# A nanobody against gamma-glutamylcyclotransferase

The starting design is a nanobody that sets all three CDR loops against a gamma-glutamylcyclotransferase from Alphaproteobacteria. Every interface here is generated by a model, and its effect on binding is predicted rather than measured.

Target: MTSDVDPERVILLFSYGTLQDPAVQLACFGRLLTGEPDTVAGYRRGTITIVEAGAPDPATYPILDASDDANDRVAGVVLTLDQAGLARADDYEGPEYRRVRVRTQSGRDAWVYIRA

Starting nanobody: QVQLQESGGGLVQAGGSLRLSCAASGRTLSRAFLGWFRQAPGKEREFVATIRWSGGNAYYTDSVKGRFTISRDNAKNTVYLQMNSLKPDDTAVYYCAAAFGRPGSLTSESSWHYWGQGTQVTVSS

Numbering runs sequentially along each chain, with no antibody scheme. Residues belong to the nanobody unless marked as the target's.

F33, R52, N57, Y59 and L106 gather around the target's largely nonpolar A23–G30 stretch. R31, R52, R102 and P103 meet the acidic and aromatic patch around target D91, Y92 and E93. R27, F100, H113 and Y114 lie along the target's E52–P56 loop. Each mutant is compared with its parent, the best design so far.

## The rim and the nonpolar helix

What does R27I+G55D, in CDR1 and CDR2, do to the starting design?

The mutant ranks lower. D55 forms a salt bridge with target R88, but I27 gives up the arginine's contact with target G54. Either mutation could be responsible, and neither is kept.

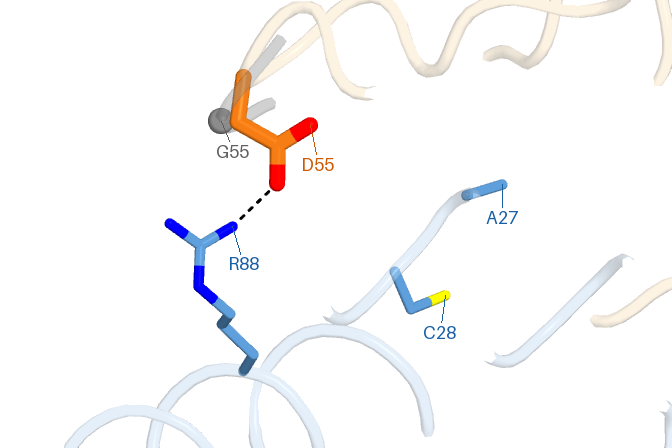
G55D near target A27, C28 and R88, with the old side chain in gray, the new one in orange and target residues in blue. These views use one predicted model apiece and draw its polar contacts as dashes; the text goes by what most predictions agree on, which may be fewer bonds.

How does L106F in CDR3 fare?

Predicted binding is stronger, and this mutant becomes the parent. Leucine rests against target A23 and V24, while phenylalanine also reaches target A27, probably covering the nonpolar helix face more fully. Elsewhere, R31 gains a salt bridge with target E52, R52 leaves target A27, and P103 loses its backbone hydrogen bond to target Y92.

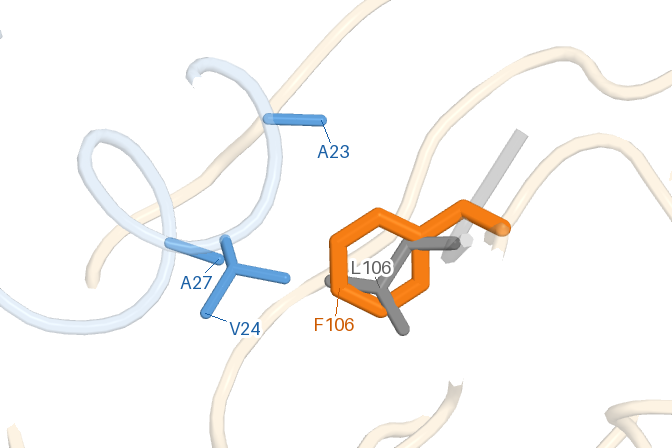
L106F beside target A23, V24 and A27.

What happens with a larger ring in CDR2, Y59W?

The calculation strongly disfavors it. Tryptophan keeps tyrosine's contacts with target A23 and L26 and adds target A27, while N57 gains a hydrogen bond to the backbone of target C28. These gains do not explain the drop.

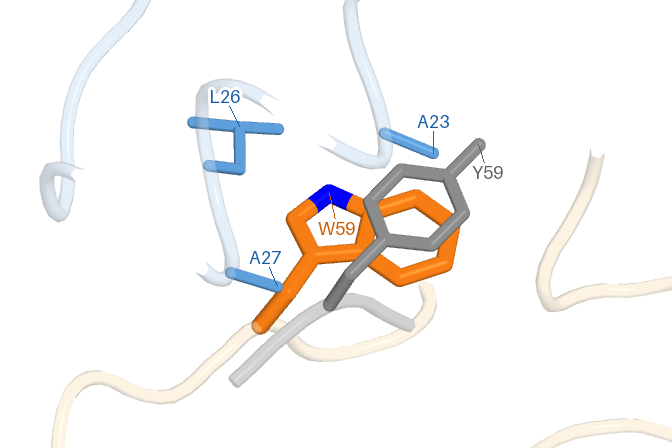
Y59W with target A23, L26 and A27.

## The helix and the acidic patch

What comes of N57H+P103I, in CDR2 and CDR3?

The pair ranks higher and joins F106 in the parent. H57 keeps asparagine's contacts with target A27 and G30 and adds target F29. Where P103 only grazes the surface, I103 makes a backbone hydrogen bond to target Y92, and R102 gains one to target Y61. Replacing proline frees a backbone NH and may let the loop settle, but the two mutations share the credit.

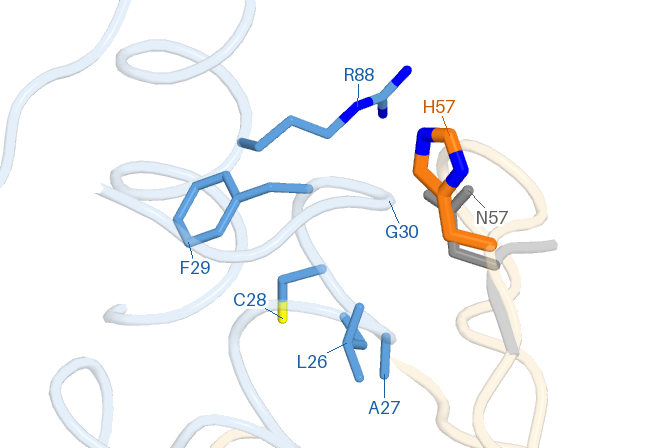
N57H among target A27, F29, G30 and R88.

Does R102Y, trading a charge for a ring in CDR3, matter?

Predicted binding is about the same, so R102 stays. Both side chains lie against target Y61, Y92, E93 and Y97. Tyrosine replaces the salt bridge to target E96 with a hydrogen bond and reaches target I50, so extra packing may offset the lost charge pairing.

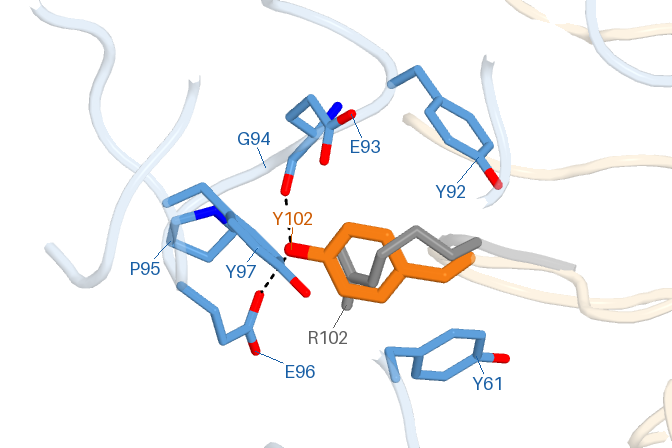
R102Y amid target Y61, Y92, E93, E96 and Y97.

What about a small branched side chain in CDR2, Y59V?

It is expected to hurt. Like tryptophan, valine touches target A27 as well as target A23 and L26. With both a larger and a smaller replacement disfavored, tyrosine's shape or hydroxyl may suit this spot, though the contacts do not show why.

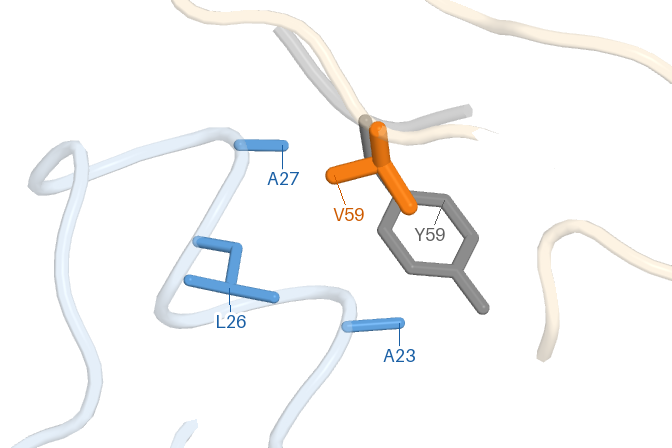
Y59V next to target A23, L26 and A27.

## The CDR3 loop

How does the loop take G101M?

This mutant ranks far lower. Glycine brushes target Y92, whereas methionine makes only glancing contact with target E52, Y61, E93 and E96. R31 loses its hydrogen bond to the backbone of target Y92, and R102 its salt bridge with target E96. The added bulk plausibly disturbs its neighbors.

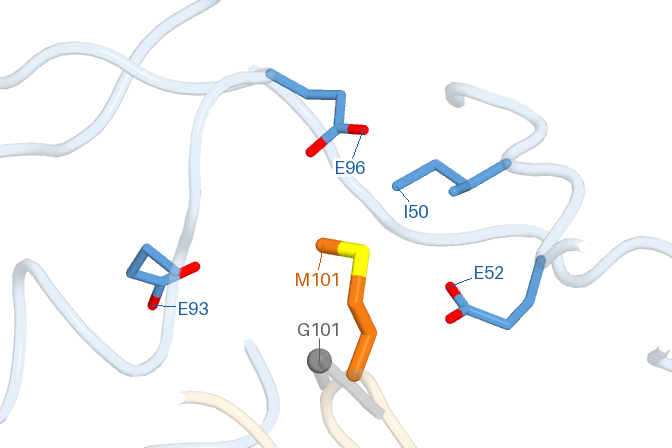
G101M near target I50, E52, E93 and E96.

Where does A99L+F106L rank?

It falls far below the parent. Position 99 makes no lasting target contact with either side chain. Returning to L106 gives up target A27, and I103 loses its backbone hydrogen bond to target Y92. This agrees with the earlier preference for F106, although L99 may contribute too.

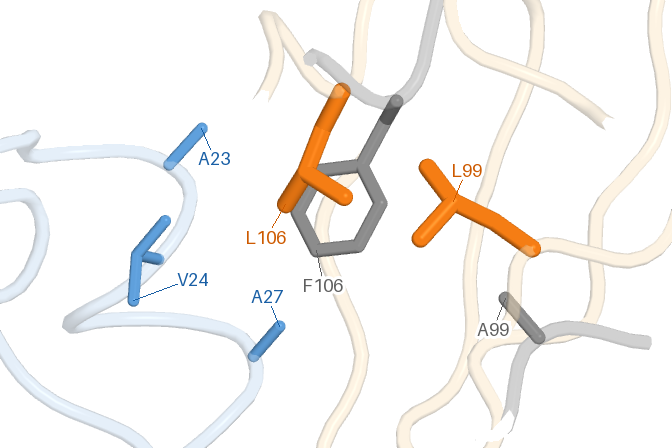
A99L+F106L, shown with target A23, V24 and A27.

What follows from exchanging one positive side chain for another, R102K?

The calculation favors it, and K102 is carried forward. Lysine keeps the contacts with target Y61, Y92, E93 and Y97, but its salt bridge goes to target E93 instead of E96, and it hydrogen-bonds to target Y97. I103 gains a backbone hydrogen bond to target Y61, and Y114 a hydrogen bond to target E52. The shorter side chain seems to place its charge better among the tyrosines.

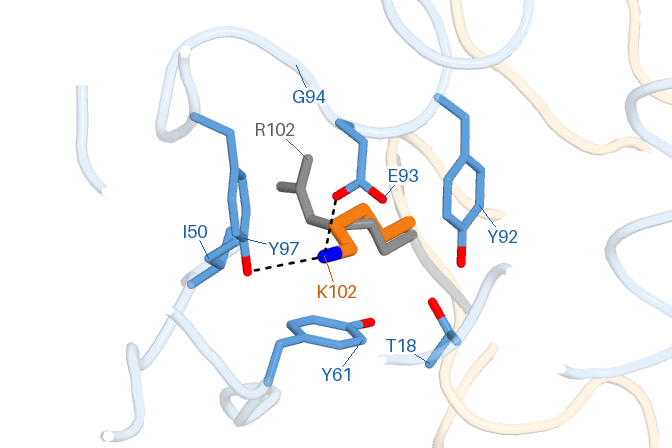
R102K surrounded by target Y61, Y92, E93 and Y97.

## The helix end and the target's tyrosines

What is the effect of H57V in CDR2?

Predicted binding is much weaker. Histidine lies against target A27, F29 and G30, while valine shifts to target C28, F29 and R88. Despite some new polar contacts elsewhere, Y59 leaves target A23 and I103 loses its backbone bond to target Y61. Valine may be too short to span the helix end as a ring does.

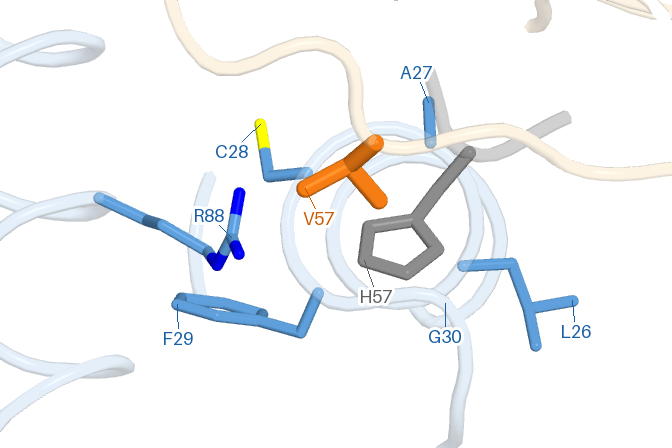
H57V beside the target's L26–G30 stretch and R88.

How do the small CDR3 substitutions G101S+S110A compare with the parent?

Together they are disfavored. S101 loses glycine's light touch on target Y92, A110 newly skims target D57, and I103 loses its backbone bond to target Y61. Both this result and G101M fit a need for glycine at 101, but S110A could share the blame.

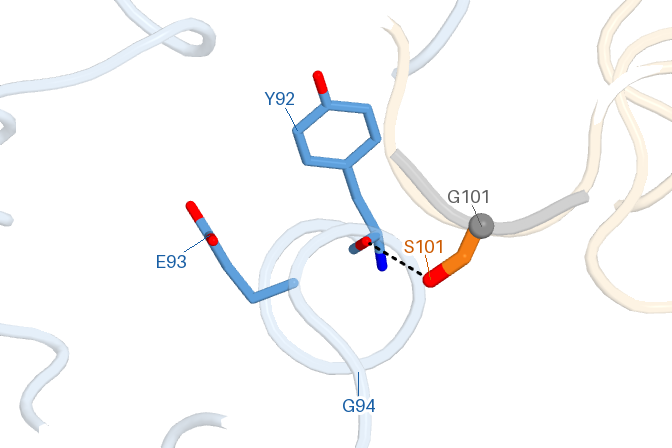
G101S with target Y92, E93 and G94.

What does an aromatic side chain bring in I103Y, also in CDR3?

It is expected to hurt considerably. The backbone hydrogen bond to target Y92 survives, but the one to target Y61 goes, and both R27 and Y114 lose their polar links to target E52. The larger ring may push the loop out of position.

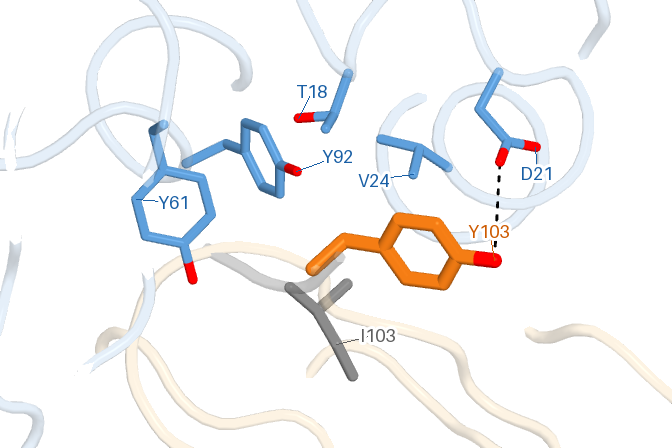
I103Y near target T18, D21, V24, Y61 and Y92.

And if H57F swaps one ring for another in CDR2?

The ranking hardly moves, and H57 stays. Phenylalanine retains target A27, F29 and G30 and also meets target R88. Set beside H57V, this suggests that a flat ring matters more here than histidine's polar nitrogens.

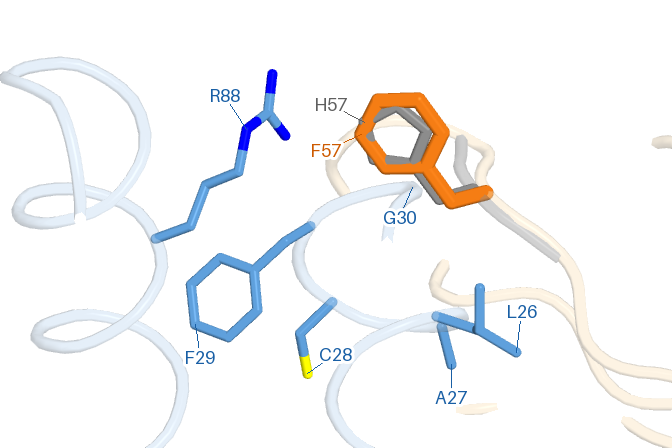
H57F among target A27, F29, G30 and R88.

## CDR2 and the flanks of the interface

How does G55R, adding a positive charge to CDR2, turn out?

The calculation is essentially indifferent, so the parent keeps glycine. G55 scarcely reaches target R88, whereas arginine lies against it. Any packing benefit may be cancelled by repulsion between the like charges.

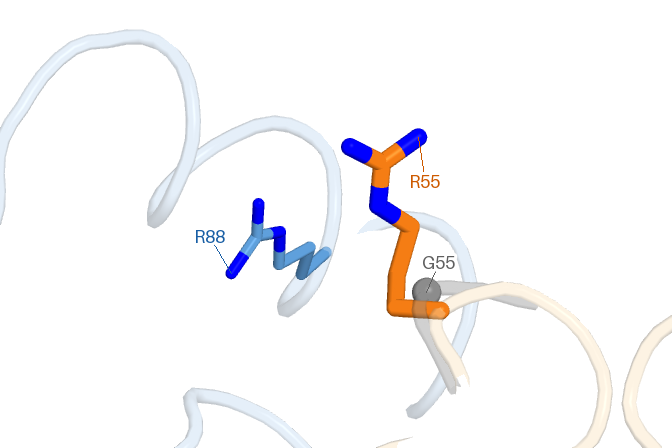
G55R next to target R88.

What happens when R52Y removes a charge from CDR2?

The mutant ranks lower. Arginine forms a salt bridge with target D91, hydrogen-bonds to its backbone and leans on target Y92. Tyrosine touches target C28 and hydrogen-bonds to target D91, as S54 now does, while I103 loses its backbone bond to target Y61. Neutral hydrogen bonds appear to be an incomplete substitute for the charge pair.

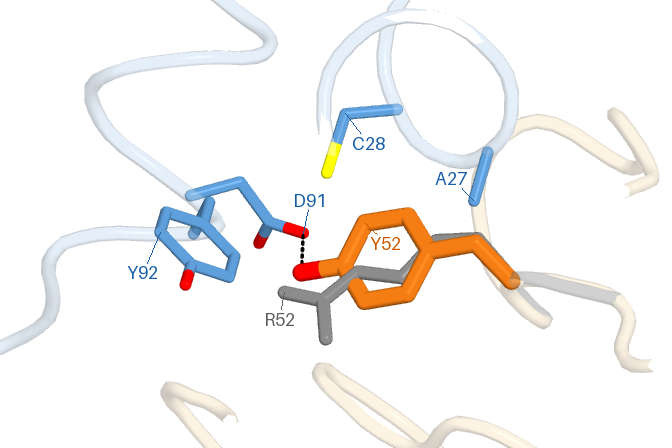
R52Y with target A27, C28, D91 and Y92.

What results from serines in CDR2 and CDR3, T50S+H113S?

Predicted binding weakens sharply. S50 loses threonine's faint contact with target A27, and S113 keeps target A55 but lacks histidine's reach to target E52. F33 also leaves target C28, and I103 loses its backbone bond to target Y61. Either shortened side chain may remove support.

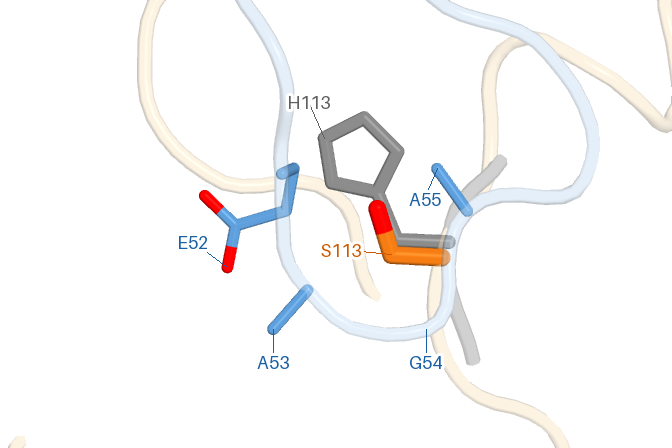
H113S along target E52, A53, G54 and A55.

How does G55K+F106Y, in the same two loops, compare?

It is strongly disfavored. K55 makes fuller contact with target R88 than glycine does. Y106 hydrogen-bonds to the backbone of target A23 but loses phenylalanine's contacts with target V24 and A27. Since G55R changes little, a hydroxyl on the nonpolar helix face is the likelier cause, though neither mutation is tested alone.

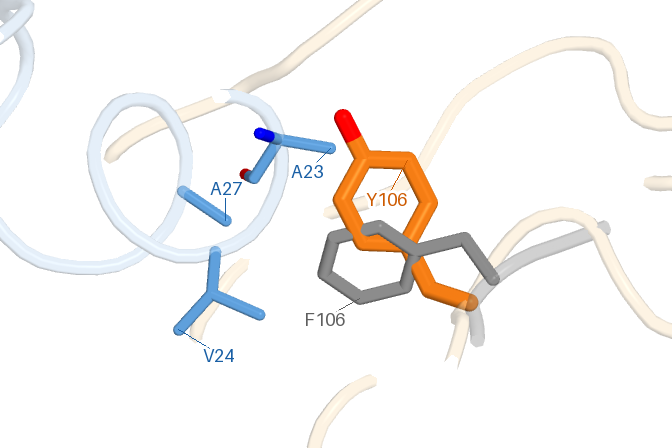
F106Y beside target A23, V24 and A27.

## The whole interface

The best design carries N57H+R102K+P103I+L106F. It ranks far higher than the start, and its interface is predicted with confidence.

Final nanobody: QVQLQESGGGLVQAGGSLRLSCAASGRTLSRAFLGWFRQAPGKEREFVATIRWSGGHAYYTDSVKGRFTISRDNAKNTVYLQMNSLKPDDTAVYYCAAAFGKIGSFTSESSWHYWGQGTQVTVSS

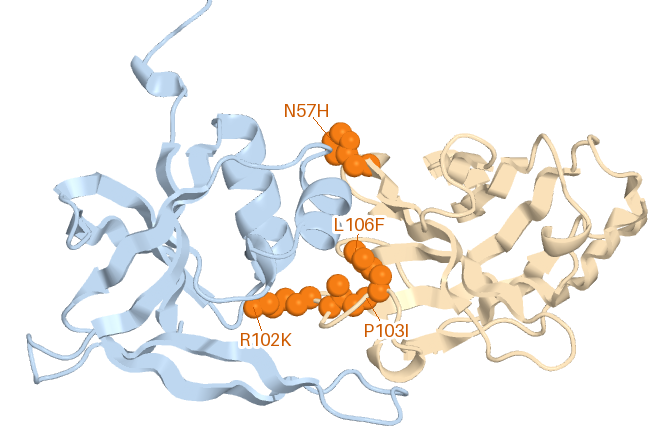
The final complex, with the target in pale blue, the nanobody in pale orange and side chains that differ from the start as orange spheres.

Along the target's A23–G30 stretch, the predictions favor rings: phenylalanine at 106, tyrosine at 59, and histidine or phenylalanine at 57, alongside the unchanged F33.

At the acidic and aromatic patch, they favor well-placed positive charges, with R52 pairing with target D91 and K102 with target E93. R31 bonds to the target backbone there, and I103 offers its own backbone to target Y61 and Y92. On the flank, R27, H113 and Y114 converge on target E52, though none is tested alone.

The calculation argues against replacing G101, putting valine at 57 or tyrosine at 52 or 103, and exchanging Y59 for tryptophan or valine. Added contacts alone do not ensure stronger predicted binding. Many disfavored mutants lose a backbone hydrogen bond at 103, which suggests that a new side chain should fit without disturbing CDR3.